Minibinder mutations against TsaE

The target is tRNA threonylcarbamoyladenosine biosynthesis protein TsaE from Poribacteria bacterium.

Target sequence: MRVVQSQSEKKQMENRNESFKTENPEDTQALGEKLGKTLKQGDVIALIGDLGTGKTCLTQGIARGVGIASGEVVNSPSYILINEYNGTVPIYHIDLYRLENSEEIAELGLSEYVEGDGICIIEWAERMADALPDTCIKIHITLAGANTLHSDGEVSESILDSPEDENIRHIEIQYPISR

Starting binder sequence: MLDFEAFERLRDAPGASDLLLKFLRYLRIDPDSQNIQFSPPPADASPEERRELFRAFRRFRRARRRARR

Predicted starting complex, target first:
């Protein structure tokens, strides 16, 4: 059954959107690597998705694409707040999962990362939404079989029930207007 | 080695010894890669203590950037 093609009409929203389906962690990492190869110093990536959707997996791919040092593995146990990695350029990985208080987030001085000289990847970025620059790349990751909220505000049902579908991710990348 | 120069500047700040010891519990520096991990203080720490640790991390980060230039 084919749903009506929805136009992304959010009132002069000029953002370019790309949508992907990945079927396993390796596909998610490969997508991240492809994206990472297009990034430049100063880029900010905002990852938005529930626990277990693969934000860290995507981050691992992005870091490889940017040029993280060989042999480094990006890990983000849910209690690590900030990772700084050396690569072709500095790579800043920030995970806001454990911080809910906006005043505490402000005390971290994350503007130094976001406006800094590296590539900044932020998991749970909705917790600092007001502090994200308009130039950030926003990535929404959802599971198959969950209600999917599209960037235009519409909700669609996931229809897949097979056990293999538990590995399927829907990934939407929203590029800023100036990109 | 480790980028201990940035670390030592934090250690040498006046009145920092207790804060430094607490801060070290949340900071890890990989000696080979010089990668940094910072963990959030526990949720049951006082708000004031959490803010002090966040400020200590910012000072550490600024000192490290200066030392690397």
């Amino acid at each position: 059954m084919r749903v009506v093609q929805s136009q992304s009409e959010k009132k002069q929203m000029e953002n370019r959107n790309e949508s992907f389906k990945t079927e396993n962690p390796e596909d998610t990492q490969a997508l991240g690597e492809k994206l990472g190869k297009t990034l430049k110093q100063g880029d900010v990536i905002a990852l938005i998705g529930d626990l277990g959707t693969g934000k860290t997996c995507l981050t691992q791919g992005i870091a490889r694409g940017v040029g993280i040092a060989s042999g480094e593995v990006v890990n983000s146990p849910s209690y690590i707040l900030i990772n700084e990695y050396n690569g072709t350029v500095p790579i800043y990985h920030i995970d806001l999962y454990r911080l809910e208080n906006s005043e505490e987030i402000a005390e971290l001085g994350l503007s130094e990362y976001v406006e800094g000289d590296g590539i900044c990847i932020i998991e749970w970025a909705e917790r600092m939404a007001d502090a994200l620059p308009d130039t950030c790349i926003k990535i929404h990751i959802t599971l198959a079989g969950a209600n999917t909220l599209h960037s235009d505000g519409e909700v669609s049902e996931s229809i897949l029930d097979s056990p293999e579908d538990e590995n399927i991710r829907h990934i939407e990348i929203q590029y800023p207007i100036s990109r | 080695m480790l980028d201990f120069e940035a670390f030592e500047r934090l250690r040498d700040a006046p009145g920092a010894s207790d804060l430094l010891l607490k801060f070290l519990r949340y900071l890890r520096i990989d000696p080979d890669s010089q990668n940094i991990q910072f963990s959030p203080p526990p949720a049951d720490a006082s708000p004031e203590e959490r803010r002090e640790l966040f400020r200590a991390f910012r000072r550490f980060r600024r000192a490290r950037r200066r030392a690397r230039r």

All structures and binding effects described here are computed, not measured.

The first design, Q37L/F54R/R68Q, is predicted to weaken binding greatly and yields no reliable complex. In the starting binder, Q37 and R68 hydrogen-bond to target N83 and N86, while helical F54 rests against target E104, E107 and L108. Arginine might suit the glutamates but would give up aromatic packing on the leucine, although any of the three mutations could be responsible.

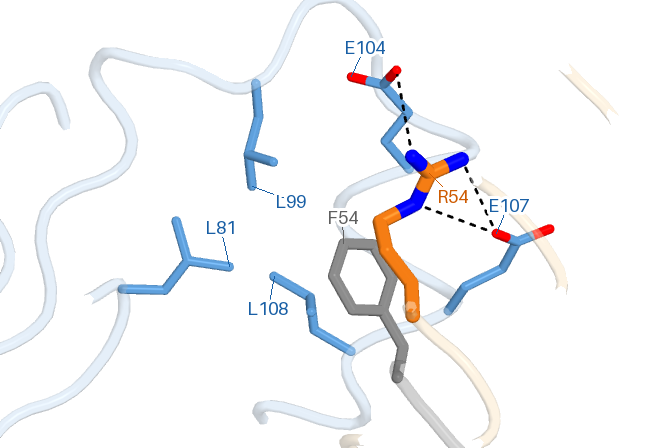
F54R near target L81, L99, E104, E107 and L108, with the old side chain gray, the new one orange and target residues blue. Here and below, any dashes link polar atoms that lie close in one sampled model; a bond that most other predictions lack is treated as absent in the text.

S33T/Q37A leaves predicted binding about the same. In the binder's loop, T33 keeps the backbone hydrogen bond to target N86 but touches E72 instead of hydrogen-bonding to it. On the binder's strand, A37 trades the bond to target N83 for packing on I80. Both side-chain hydrogen bonds appear dispensable, and the starting binder remains the parent sequence.

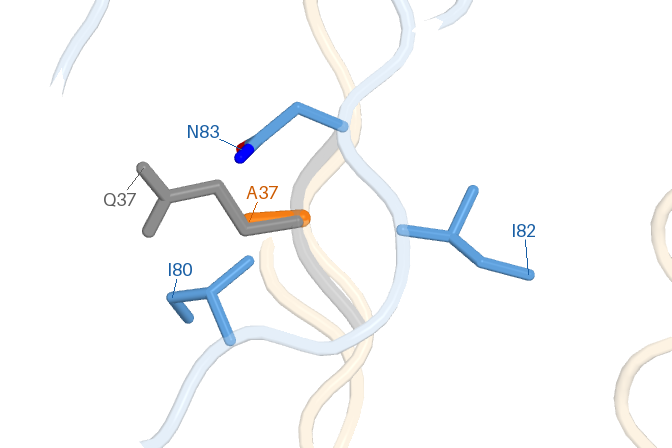
Q37A with target I80, I82 and N83.

N35H/R61S is computed to be highly unfavorable. Binder N35 hydrogen-bonds to target E72 and the N86 backbone and lies against Y85. Helical R61 forms a salt bridge with target E112 and both packs against and hydrogen-bonds to Y113. Serine lacks that reach and charge, and histidine may not match asparagine's geometry, but the variant's placement is too uncertain to tell.

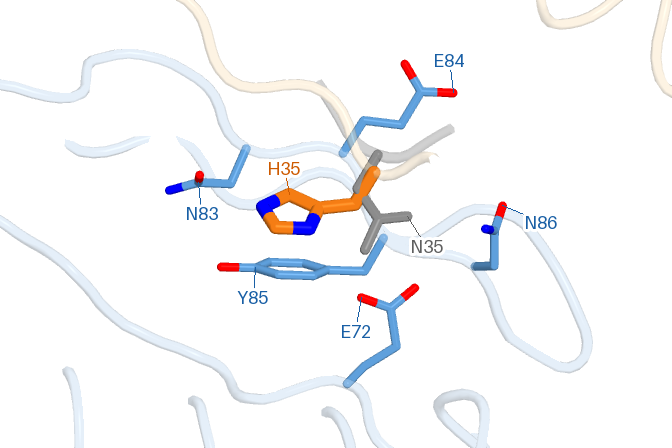
N35H with target E72, Y85 and N86.

For F38D/R50Y/R51Q, the prediction is much weaker binding, with no dependable docking. Binder F38 pairs its backbone with target L81 and I82 and covers them with its ring, a poor setting for a charged aspartate. The helix also loses the arginines that meet target E104 and E107, so the combination probably suits neither the hydrophobic nor the acidic surface.

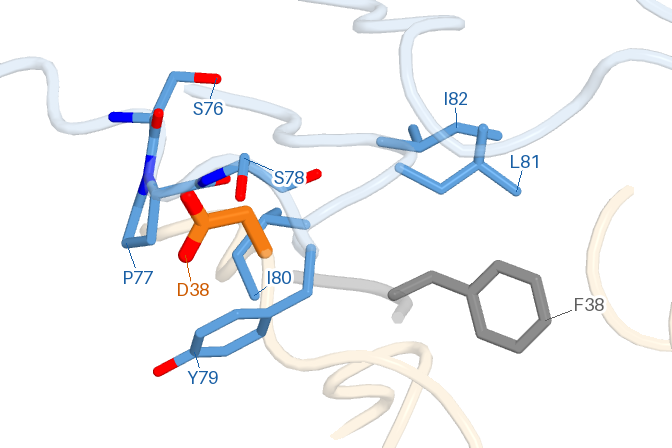
F38D, overlaid on the parent's pose, with target Y79, I80, L81 and I82.

R51Y/R61Y is predicted to weaken binding sharply, and the binder finds no clear position. The original arginines contact target E107 and E112/Y113, respectively. Tyrosine is large and can hydrogen-bond, but it cannot form a salt bridge, which suggests that this acidic region needs positive charge as well as bulk.

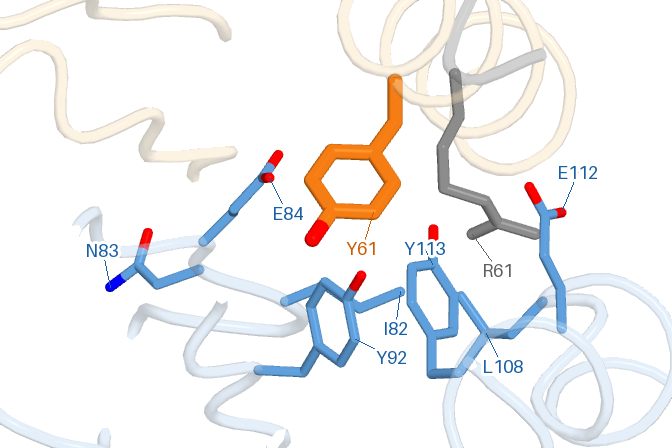
R61Y with target L108, E112 and Y113.

Q37A/S39L is computed to be favorable and becomes the parent sequence. A37 again exchanges the hydrogen bond to target N83 for contact with I80, while its strand neighbor L39 only grazes target Y79 and L81, much as serine did. Binder R65 gains a salt bridge to target E112, and F38 shifts its packing from target L81 to E84. The earlier neutral result with Q37A hints at a role for leucine, but its direct contacts do not explain the gain.

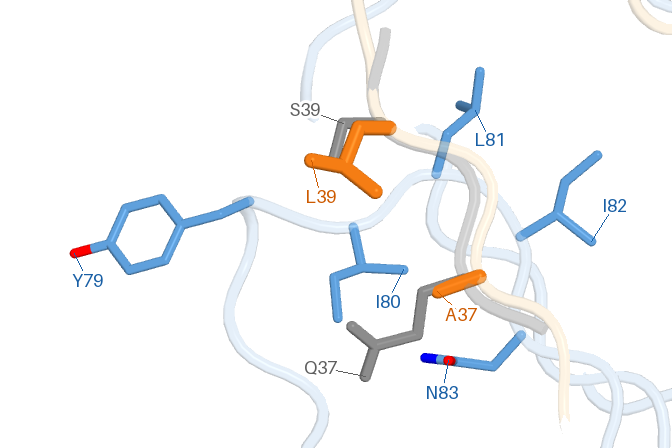
Q37A and S39L with target Y79, I80, L81, I82 and N83.

Adding I36V/P40A is predicted to strengthen binding, and both mutations are carried forward. V36 preserves the backbone pairing with target E84. Just past the binder's strand, A40 stays against target Y79, L81 and R98, leaves I80, and adds a backbone hydrogen bond to Y79. Unlike proline, alanine has an amide hydrogen to donate, so extended strand pairing is a plausible cause, though the mutations are not tested separately. Binder R58 meanwhile loses its polar bonds to target E107.

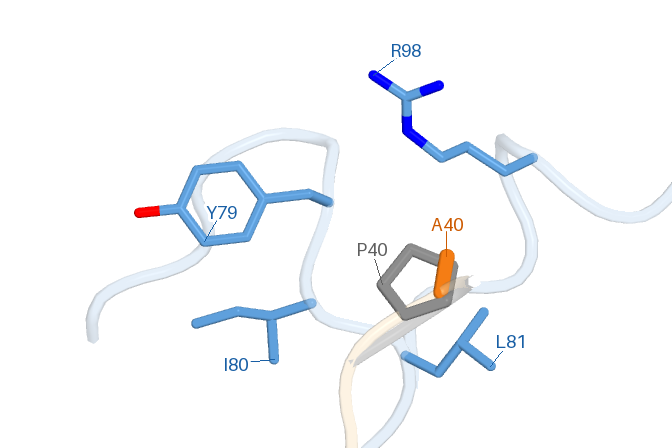
P40A with target Y79, I80, L81 and R98.

With S33A/R51Y, the computed effect is very unfavorable and no trustworthy complex emerges. Binder S33 bonds to target N86 through its backbone, which alanine could in principle still do. Suspicion therefore leans toward replacing the positive R51 beside target E107, though this remains an inference.

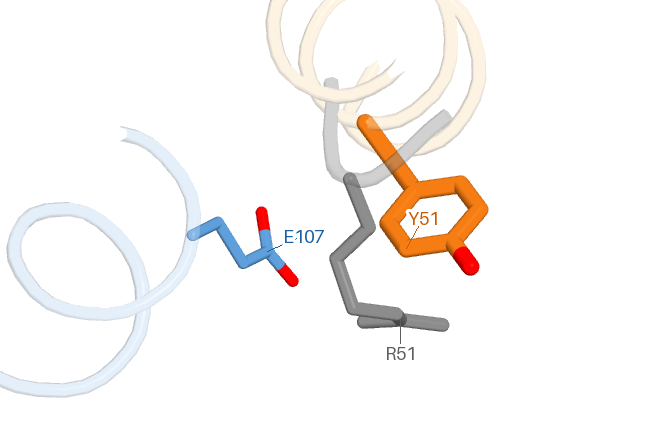
R51Y with target E107.

F38V/R50K is predicted to weaken binding. V38 keeps the backbone pairing with target L81 and I82 and still touches I82, but no longer reaches E84. K50 retains the salt bridge to target E104, and binder F57 gains packing on target I82, L108 and Y113. The smaller side chain at 38 may fill the interface less well, although lysine could also contribute.

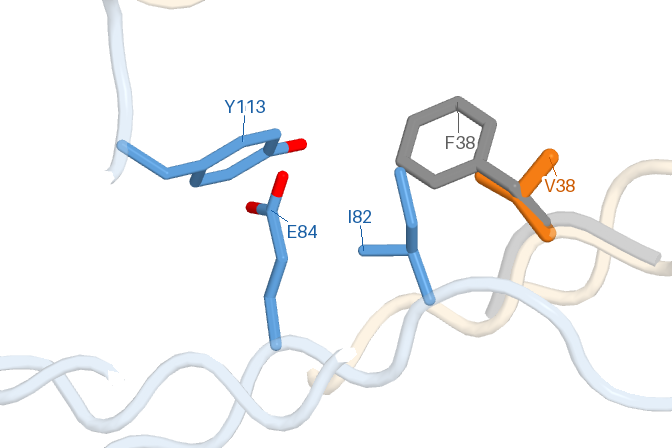
F38V with target I82, E84 and Y113.

N35M/R51K is computed to be strongly unfavorable. M35 still lies against target Y85 but loses asparagine's hydrogen bonds to E72 and N86. K51 remains on target E107 and adds a salt bridge to E103, while binder F38 moves from target I82 and E84 to L81 and L108. The missing polar bonds at 35 are the likeliest cost, and the new salt bridge does not rescue the design.

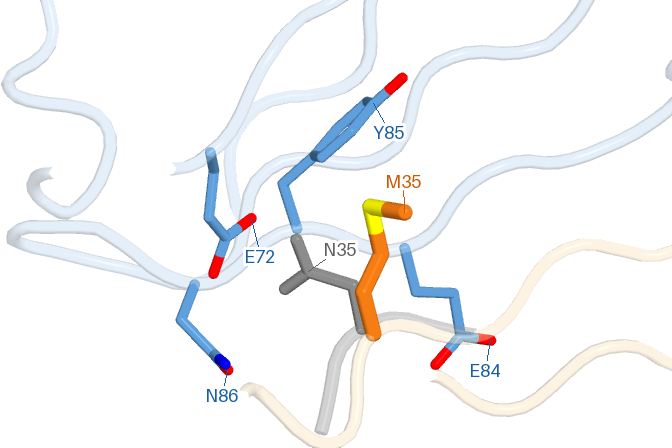
N35M with target E72, Y85 and N86.

A large loss of predicted binding follows F38Q/R50W/R58L, which cannot be placed reliably. Glutamine puts a polar group where F38 covers target I82, and tryptophan cannot keep the salt bridge from R50 to target E104. Leucine shortens and neutralizes the helical side chain lying along target E107, L108 and G109. Each mutation could plausibly hurt.

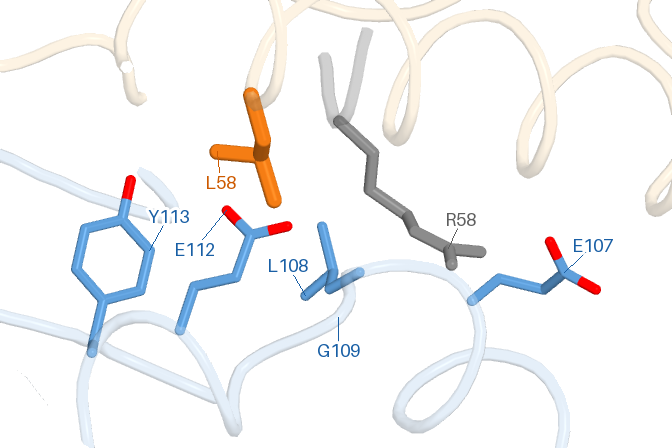
R58L, overlaid on the parent's pose, with target E107, L108, G109 and E112.

R58I/R61I is predicted to weaken binding severely, leaving the binding mode unresolved. In the parent sequence, R58 lies along target E107 to G109, and R61 bonds to the target L108 and G109 backbone as well as E112 and Y113. Isoleucine's side chain can make none of these polar interactions, so hydrophobic packing alone seems a poor substitute.

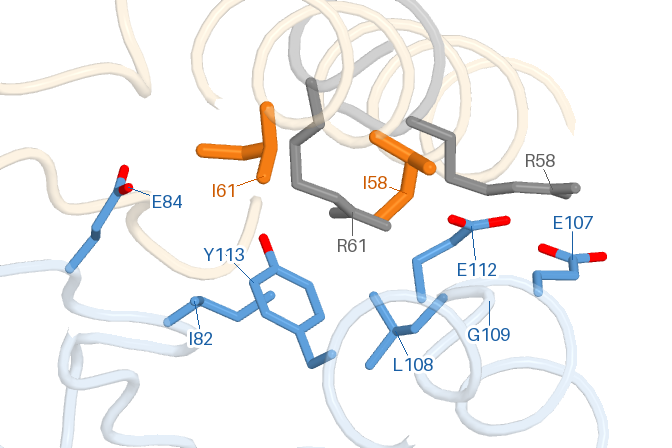
R58I and R61I with target E107, L108, G109, E112 and Y113.

S33I/N35I comes out as highly unfavorable in the computation, without a credible complex. The backbone bond from binder residue 33 to target N86 need not depend on serine. Isoleucine at 35, however, cannot supply the side-chain hydrogen bonds to target E72 and N86, the same shortcoming as methionine.

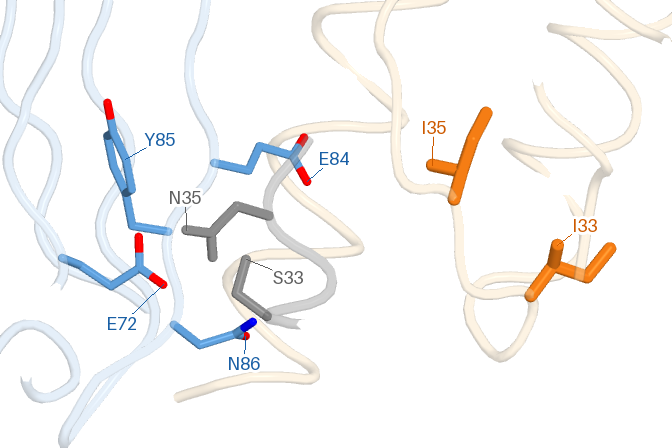
S33I and N35I, overlaid on the parent's pose, with target E72, Y85 and N86.

For N35F/R50K, predicted binding is far weaker and the binder's position is uncertain. Phenylalanine might pack against target Y85, but it offers E72 and N86 no hydrogen-bonding partner. Since K50 kept the salt bridge to target E104 in an earlier, less damaging design, position 35 is the stronger suspect.

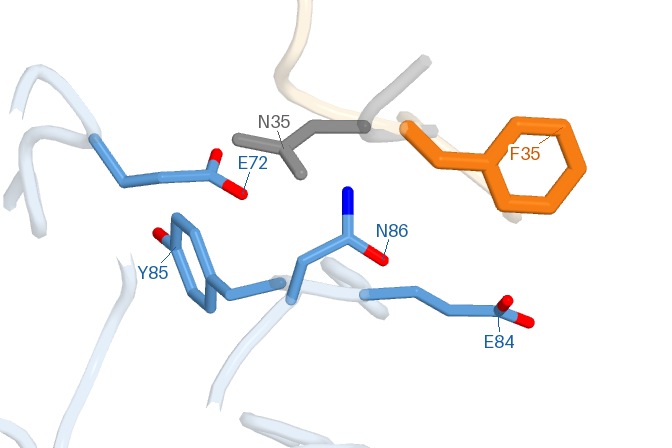
N35F with target E72, Y85 and N86.

Y26R/S33T/A43E is predicted to strengthen binding and becomes the parent sequence. Binder position 26, in a helix, has no lasting target contact before or after, and T33 keeps the backbone bond to target N86. In the loop after the binder's strand, E43 packs and forms a salt bridge with target R98, where alanine made no steady contact. Binder F38 also gains packing on target L81 and L108, and F57 on I82. The new charge pair is an attractive explanation, but no design isolates it.

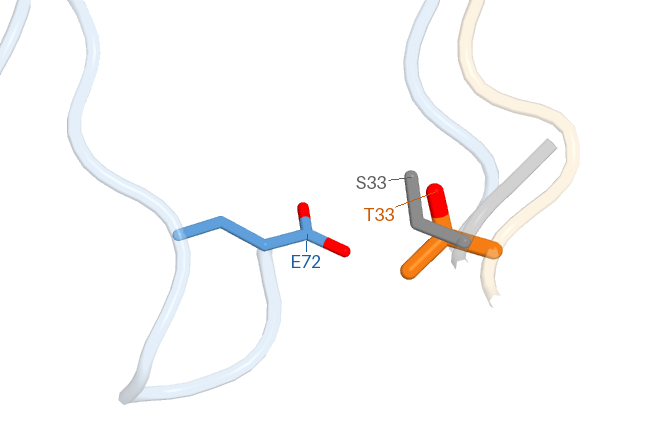
S33T with target E72.

The best design overall carries Y26R/S33T/I36V/Q37A/S39L/P40A/A43E. It is predicted to bind much more strongly than the starting binder, with a confidently modelled interface.

Final binder sequence: MLDFEAFERLRDAPGASDLLLKFLRRLRIDPDTQNVAFLAPPEDASPEERRELFRAFRRFRRARRRARR

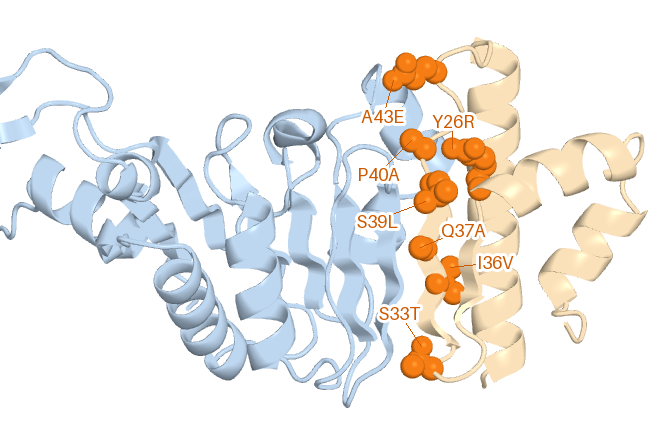
The final complex, with the target pale blue, the binder pale orange and side chains that differ from the start as orange spheres.

The predictions favor a binder that pairs its backbone with the target's Y79 to N86 stretch through positions 33, 36, 38 and 40, with alanine rather than proline at 40. Position 35 appears to need asparagine's compact hydrogen-bonding side chain for target E72 and N86. Large aromatics at 38, 54 and 57 cover target L81, I82 and L108. A37 and L39 suit the strand, and glutamate at 43 complements target R98.

Along the helix, the predictions favor arginines facing the acidic surface: binder R50 toward target E100 and E104, R51 toward E107, and R58, R61 and R62 toward E112. Binder R64 and R68 reach target E84 and N86. The mutations to avoid are bulkier or nonpolar residues at 35, smaller or polar residues at 38, and neutral replacements for the arginines at 50, 51, 58 and 61. Because every design combines mutations, these preferences are inferred from patterns across designs.